# Substitutions in a nanobody against a Granulicella BFN domain-containing protein

Target, a BFN domain-containing protein from Granulicella: MTAEDIEVLKESVDRVLAIELVAGEQFFAEIVMVVDEPPTPDVFVLRVLREPDGVFVATSNTGESFLLADISRVARIPGVDYSSE

Starting nanobody, numbered sequentially along the chain: QVKLEESGGGLVQAGGSLRLSCAASGSTIIFHRMGWFRQAPGKEREFVADIKRNGGTTYYADSVKGRFTIYRDNYKNTVYLQMNSLKPEDTAVYYCNAYRRRDFKHYWGQGTQVTVSS

Here is the predicted structure of the unmutated complex.
């Protein structure tokens, strides 16, 4: 990931992002926790599906951890509010 | 200044129970997410549980699902972890985490030791 993508990830906790893994898988996920610190920077996410009405629905209440090094890119989703509160 | 303080750790026999608490001070804003991580000696830090501000949405690592329950009290700005059916592999330092969207920042406690003897 670029430094910009890492900042997007950190600013998107409690929000949904589009995620692409280095291995090529692409999916939507709610960002639960970002740890951008050595020795193993990682992110905990909950996978979600976009329903036909545009609402994101969790597929389970069990999440996954990914090393930041295993993520190729992240993207904000049009229409979602990522501003600070 | 935001501070998180964990308590409730200790030594317990396998099959026993403990309740961890983490009280936040220095913020009048209710944290958007609060949660728990753990780290055993020689191992990487591991996610345990997380709870959203509304208290109704919870997430768990597979290794603790069905045994641990996270809940929060927003009036006390405190998150709890009820740990039942404890196993020796649950031995770790447990860290509280809280997230605030106002500053996009995770806050961490200093940790509390949980030791489960066989």
């Amino acid at each position: 990931m670029t430094a910009e993508d890492i900042e997007v990830l950190k600013e998107s906790v409690d929000r949904v992002l589009a995620i692409e893994l280095v291995a090529g898988e692409q999916f939507f996920a709610e960002i639960v926790m970002v740890v951008d610190e050595p020795p193993t920077p990682d992110v905990f996410v909950l996978r979600v599906l976009r329903e036909p009405d545009g609402v994101f629905v969790a597929t389970s209440n069990t999440g996954e951890s990914f090393l930041l090094a295993d993520i190729s890119r992240v993207a904000r989703i049009p229409g979602v509010d990522y501003s600070s509160e | 200044q935001v501070k998180l303080e964990e308590s409730g750790g200790g030594l317990v026999q396998a099959g026993g129970s403990l309740r961890l608490s983490c009280a936040a001070s220095g913020s009048t804003i209710i944290f958007h997410r609060m949660g728990w991580f753990r780290q055993a000696p020689g191992k990487e830090r591991e996610f345990v549980a997380d709870i959203k501000r509304n208290g109704g949405t919870t997430y768990y690592a597979d290794s603790v699902k069905g045994r641990f329950t996270i809940y929060r009290d927003n009036y006390k700005n405190t998150v709890y972890l009820q740990m039942n059916s404890l196993k020796p592999e649950d031995t770790a330092v447990y860290y509280c985490n809280a997230y605030r969207r106002r500053d996009f920042k995770h806050y961490w406690g200093q940790g509390t030791q949980v030791t489960v003897s066989s």

All structures and changes in binding were computed, not measured.

## 1. R101W

R101W, in CDR3, was predicted to be strongly deleterious relative to the starting design, the first incumbent. Despite lying near the target's like-charged R15, the arginine had hydrogen-bonded to the target backbone at E11, V13, Y82 and S83. Tryptophan cannot donate such a spread of bonds, which probably explains why the mutant could not be placed reliably.

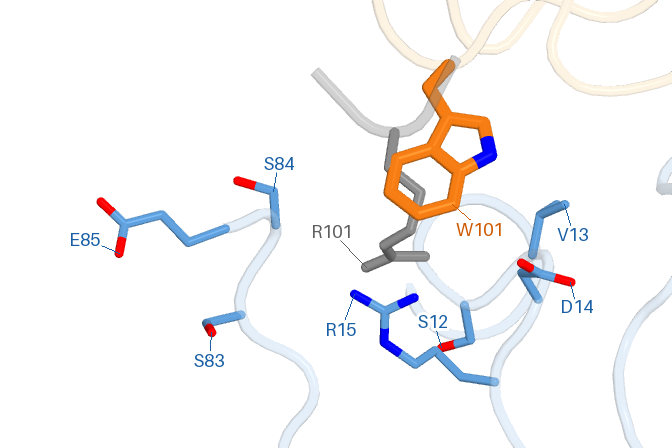
R101W, with the old side chain in gray, the new in orange, and target residues including V13, R15 and S83 in blue. Each close-up shows one of several predicted models, with close polar atoms joined by dashes; the text counts only contacts that most of the models share.

## 2. Y59N and R102I

Pairing Y59N in CDR2 with R102I in CDR3 was predicted to be highly deleterious. Y59 had rested against target L46 and N61, and R102 against target E85. No dependable complex emerged, and neither substitution could be blamed individually.

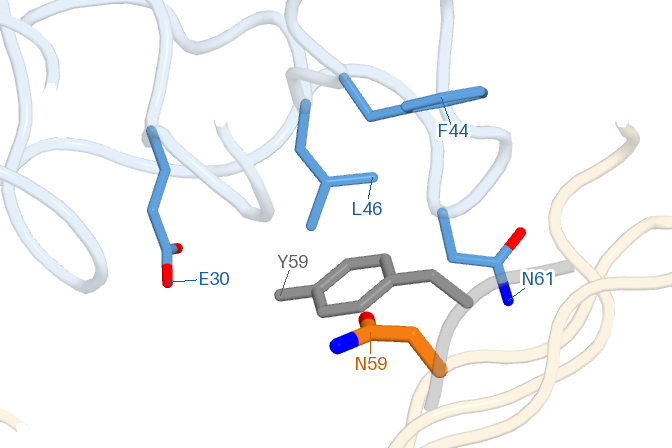
Y59N beside target E30, F44, L46 and N61.

## 3. F104K

The CDR3 substitution F104K was predicted to be deleterious. Phenylalanine had packed against target E11, S83 and S84, whereas lysine only grazed E11. A complementary charge apparently could not replace the ring's broad surface.

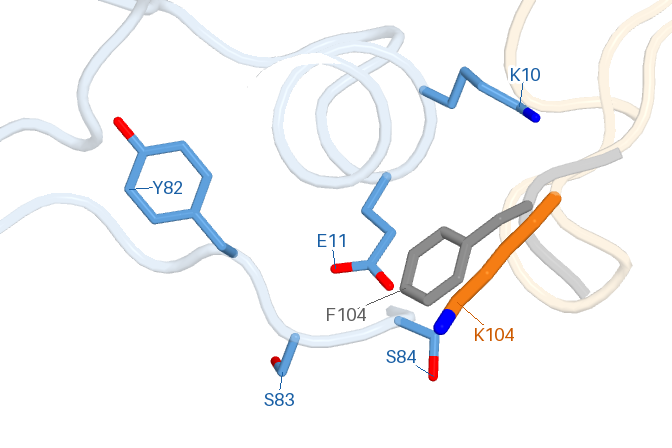
F104K near target E11, S83 and S84.

## 4. Y99A and R102K

Together, Y99A and R102K in CDR3 were predicted to be severely deleterious. Alanine removed the ring that had covered target V13, while lysine preserved the charge beside target E85. Lost hydrophobic packing was a plausible cause, but the binding mode was uncertain and the two effects inseparable.

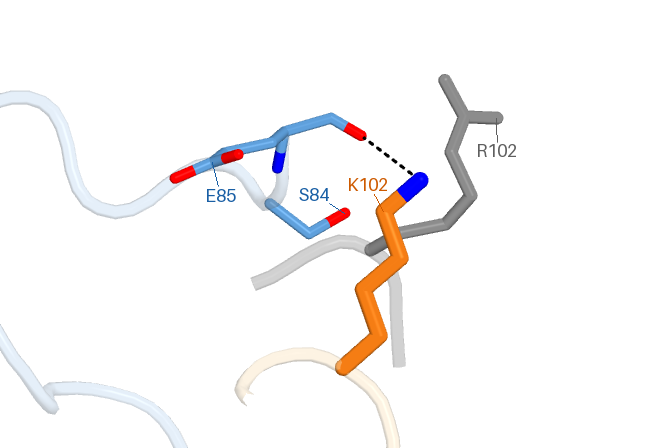
R102K with target S84 and E85.

## 5. Y59S and R101W

The mutant carrying Y59S and R101W was predicted to be strongly deleterious. It gave up the ring against target L46 and the arginine that bonded to the target backbone, and found no convincing placement. R101W had done similar damage alone, so this revealed little about serine.

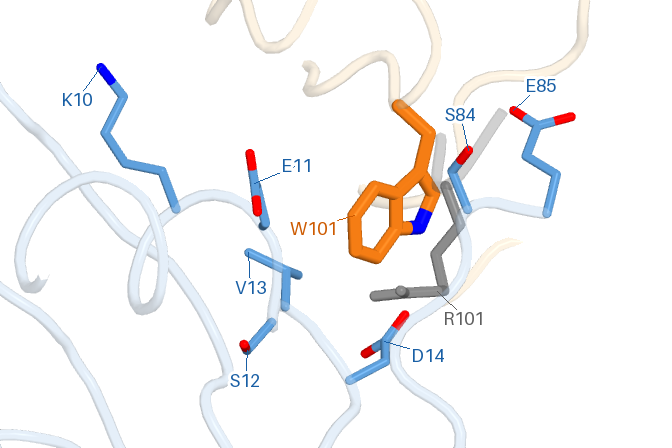
R101W among target E11, V13, D14 and E85.

## 6. T58S and F104Y

T58S in CDR2, combined with F104Y, was predicted to be deleterious. Threonine and serine alike only brushed target N61. Y104 kept the packing against target E11 and S84 but not S83, and binder R45 lost its salt bridge to target D42. The added hydroxyl may have fitted poorly, though it was not tested alone.

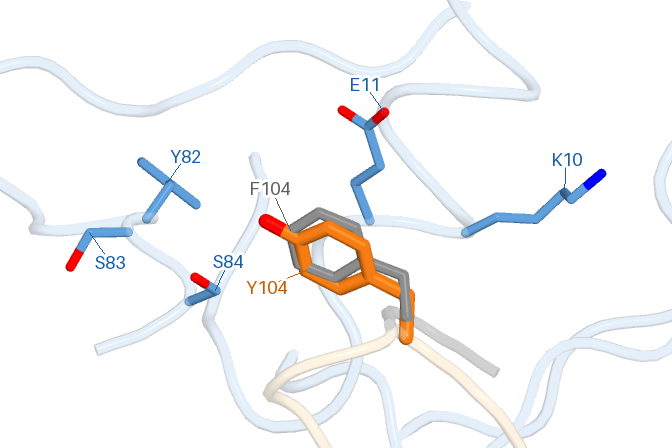
F104Y beside target E11, S83 and S84.

## 7. Y99S and F104L

A strongly deleterious effect was predicted for Y99S with F104L. Both removed CDR3 rings, one from target V13 and the other from target E11, S83 and S84. The smaller side chains perhaps covered too little surface, but no reliable structure was available to confirm this.

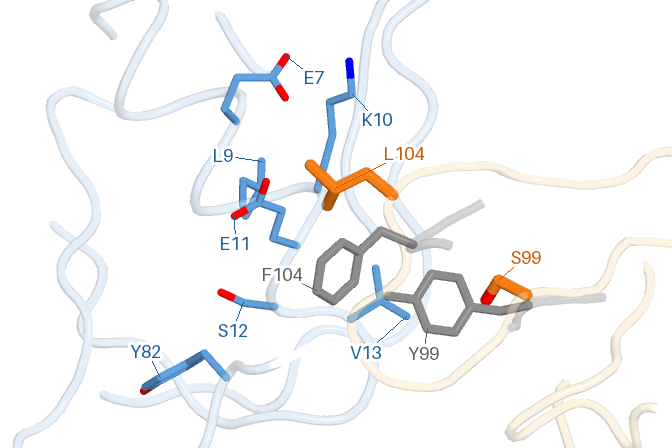
F104L and Y99S laid onto the incumbent's pose, near target K10, E11 and V13.

## 8. F104P

F104P was predicted to be severely deleterious, and left the nanobody's placement unresolved. Proline removed the ring that had met target E11, S83 and S84, and may also have restricted the shape of the loop.

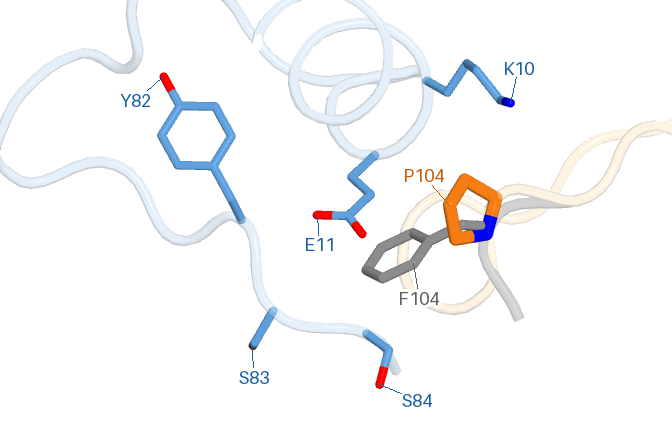
F104P overlaid on the incumbent's pose, with target E11, S83 and S84.

## 9. Y99S and R101K

Y99S plus R101K was predicted to be deleterious, with no trustworthy binding mode. Serine lacks the bulk that had met target V13, and lysine keeps arginine's charge without the flat guanidinium group suited to bridging backbone carbonyls. Either loss could have mattered.

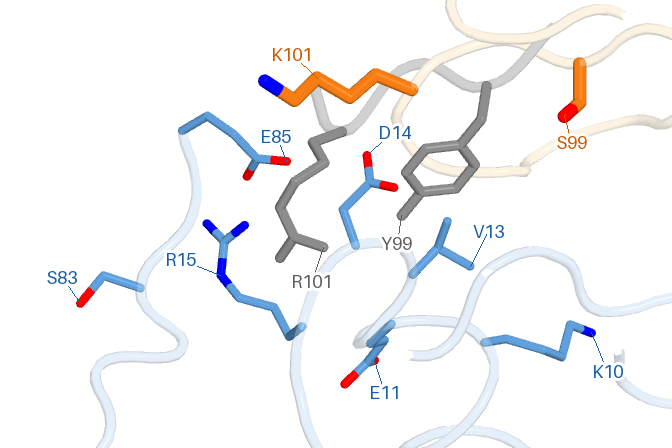
R101K and Y99S with target E11, V13, R15 and S83.

## 10. D103T and F104Y

The adjacent CDR3 substitutions D103T and F104Y were predicted to be highly deleterious, and the mutant did not dock convincingly. D103 had made no persistent target contact, so the contacts did not explain why this pair fared worse than T58S with F104Y.

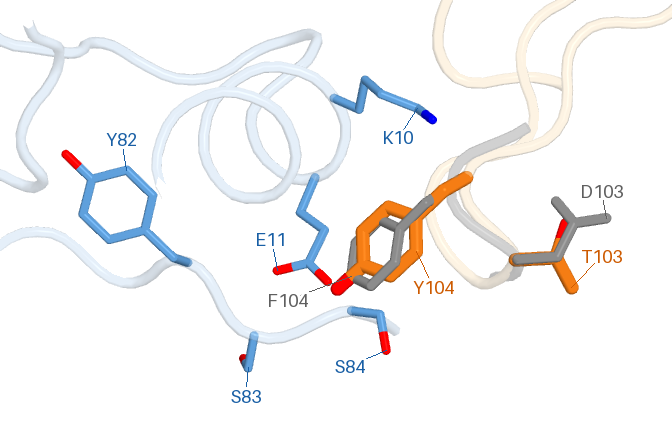
F104Y and D103T near target K10, E11 and S84.

## 11. Y59V

Y59V was predicted to be strongly beneficial, and this mutant became the incumbent. Valine still packed against target L46 but no longer against N61. Binder Y60 gained a backbone-to-backbone hydrogen bond with target G63, and binder K52 a salt bridge with target D14, while binder R45 lost its contacts with target V35 and D42. The compact hydrophobic side chain may have let CDR2 settle closer.

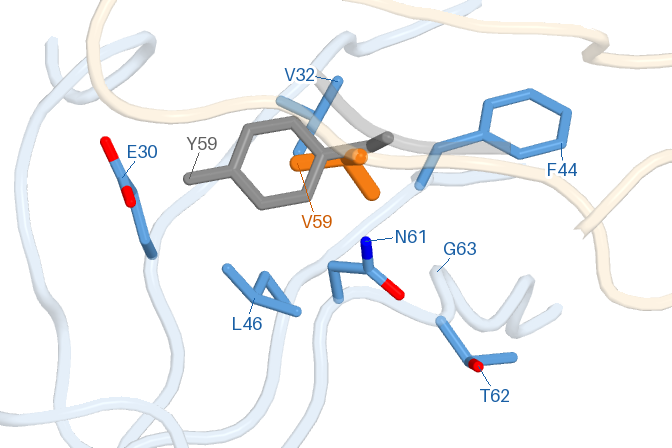
Y59V among target V32, L46, N61 and G63.

## 12. R33K

In CDR1, R33K was predicted to be strongly deleterious against the new incumbent. Arginine had formed salt bridges with both target D14 and E30. Lysine kept only the D14 bridge and traded packing on target V32 for a hydrogen bond to its backbone. Binder H32 and D50 also lost hold of target E85 and V32, respectively. Spanning both acids seemed to need more than a positive charge.

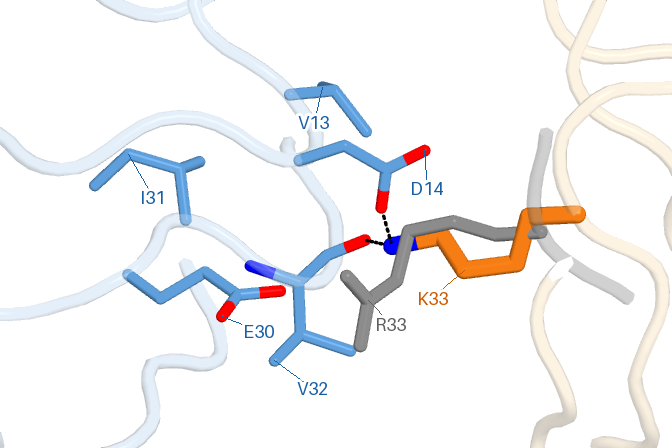
R33K with target D14, E30 and V32.

## 13. R102S and F104P

Combining R102S with F104P was predicted to be deleterious. Position 102 made only glancing contact before and after, whereas P104 lost the packing against target E11, S83 and S84. Binder H106 also came away from target V13. These changes pointed toward the proline without isolating it.

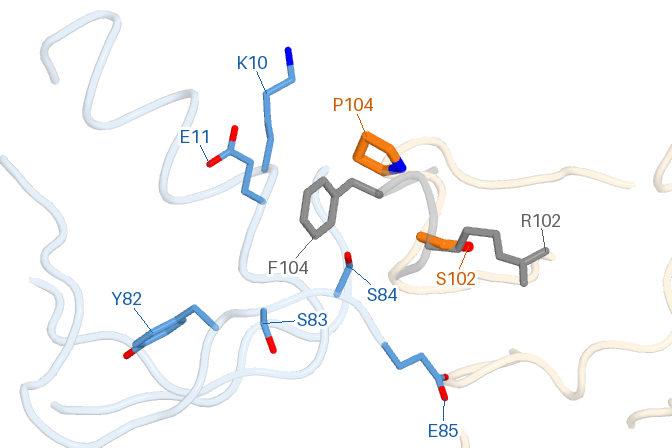
F104P and R102S near target E11, S83, S84 and E85.

## 14. V59S

V59S was predicted to be highly deleterious. Valine's packing against target L46 gave way to faint contacts with L46, N61 and G63, and binder D62 left target T62. Valine's advantage therefore seemed to depend on its nonpolar surface as well as its small size.

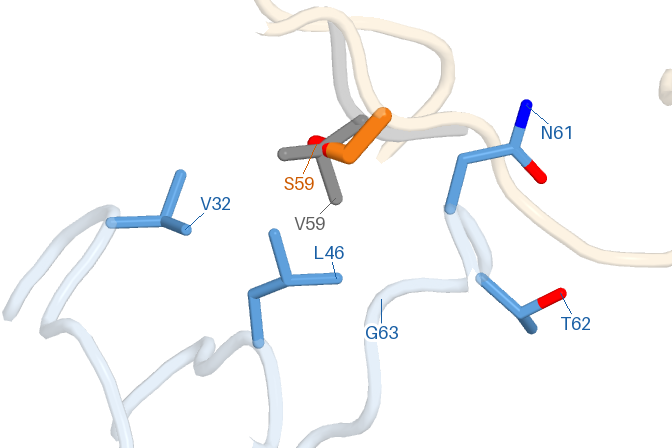
V59S beside target L46, N61 and G63.

## 15. V59P and Y99T

For V59P with Y99T, the predicted effect was severely deleterious, and no credible complex formed. The pair replaced the side chains covering target L46 and V13. Proline might also have distorted the backbone beside binder Y60, but its share of the loss was unknown.

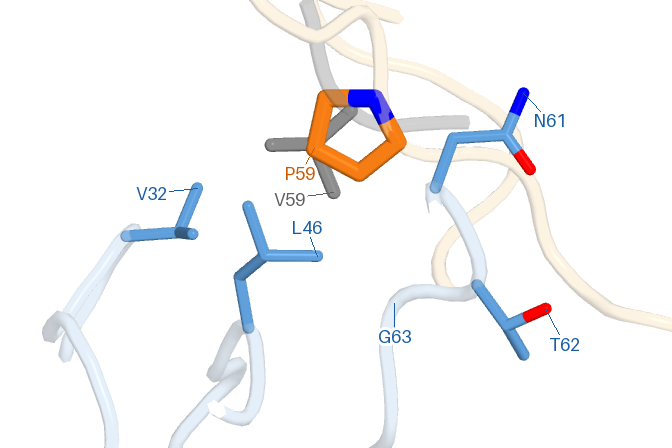
V59P near target V32, L46 and N61.

## 16. R33L and R101Q

R33L and R101Q together were predicted to be strongly deleterious, leaving the binding geometry uncertain. Leucine cannot form salt bridges with target D14 and E30, and glutamine offers less reach and fewer donors for the target backbone. Both polar networks were probably weakened.

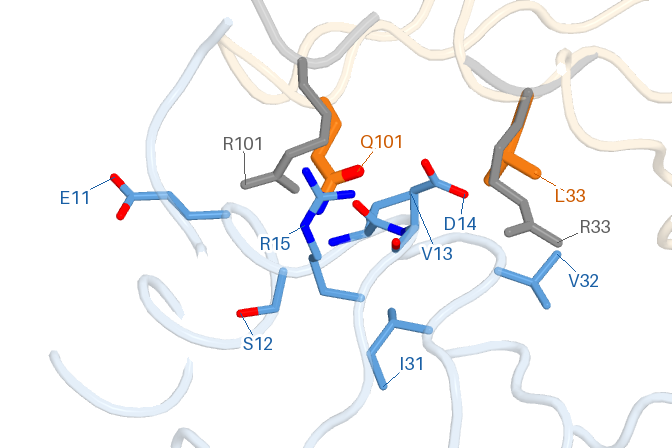
R101Q and R33L superimposed on the incumbent's pose, with target V13, D14, R15 and V32.

## 17. R33K and F104Y

The combination of R33K and F104Y was predicted to be highly deleterious. K33 again bridged to target D14 but not E30, and Y104 leaned on target K10 and E11, leaving S83 and S84. New contacts from binder H32 to target D14 and binder V59 to target V32 evidently did not compensate. R33K alone had caused a similarly large setback.

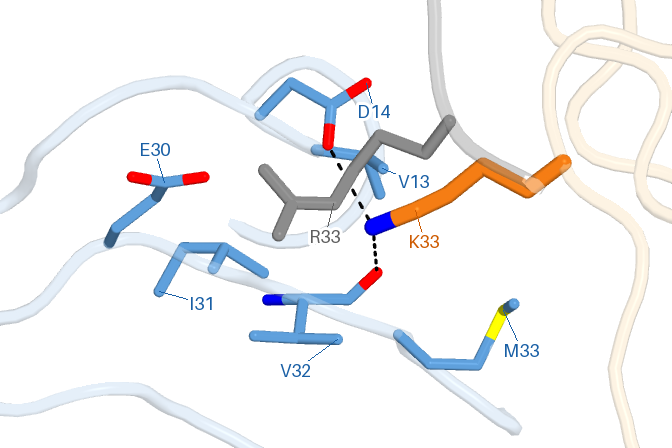
R33K among target D14, E30, V32 and M33.

## 18. R53H and H106F

R53H in CDR2 with H106F in CDR3 was predicted to be beneficial, and both joined Y59V in the incumbent. H53 gave up arginine's salt bridge to target E85. F106 kept histidine's packing against target V13 and M33 and extended it to K10 and V34. Binder Y99 gained a hydrogen bond to the target K10 backbone, while binder H32 and F37 reached target D14 and V35, respectively. Fuller nonpolar packing by phenylalanine was a plausible explanation, though neither substitution was tried alone.

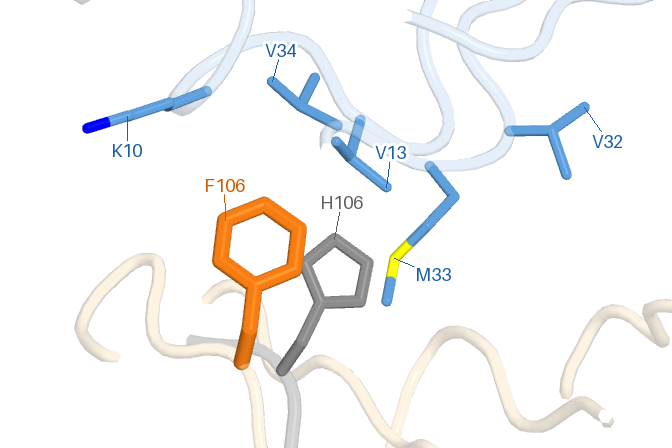
H106F with target K10, V13, M33 and V34.

## 19. R101T and F104H

R101T with F104H was predicted to be strongly deleterious. T101 lost all of arginine's hydrogen bonds to the target backbone and packed only against target S84, while H104 retained only target E11. The contacts just gained by binder H32, F37 and Y99 also vanished, suggesting a disturbance that spread beyond CDR3.

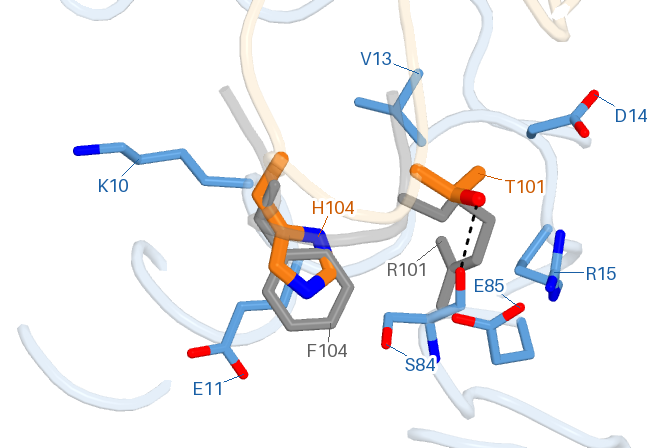
R101T and F104H near target E11, V13, R15 and S84.

## The final design

The best design carried R53H, Y59V and H106F. It was predicted to bind far better than the start, with a confidently modelled interface.

Final nanobody: QVKLEESGGGLVQAGGSLRLSCAASGSTIIFHRMGWFRQAPGKEREFVADIKHNGGTTVYADSVKGRFTIYRDNYKNTVYLQMNSLKPEDTAVYYCNAYRRRDFKFYWGQGTQVTVSS

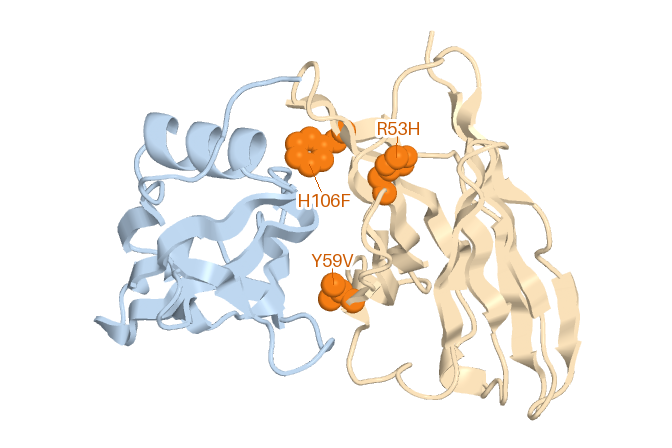
The whole final complex, with the target in pale blue, the binder in pale orange and the side chains that differ from the start as orange spheres.

## What the target wants from a binder

The predictions favored arginine at binder positions 33 and 101, the first to bridge target D14 and E30, the second to bond to the target backbone at E11, V13, Y82 and S83. Binder K52 engaged the same two acids. At position 59 they favored a compact hydrophobic residue, valine, against target V32 and L46, with the backbone of binder Y60 bonded to target N61 and G63.

In CDR3 the favored packing was aromatic: Y99 against target V13, F104 across target E11, S83 and S84, and F106 against target K10, V13, M33 and V34. The evidence for positions 99 and 106 came only from paired substitutions. Framework residues F37, F47 and W108, never varied, covered the target's hydrophobic V32, M33, V35 and F44.

The predictions argued against lysine at binder position 33, serine at 59, tryptophan at 101, and lysine or proline at 104. Every mutant that replaced R33, Y99, R101 or F104 fared worse, even when the new side chain was chemically similar.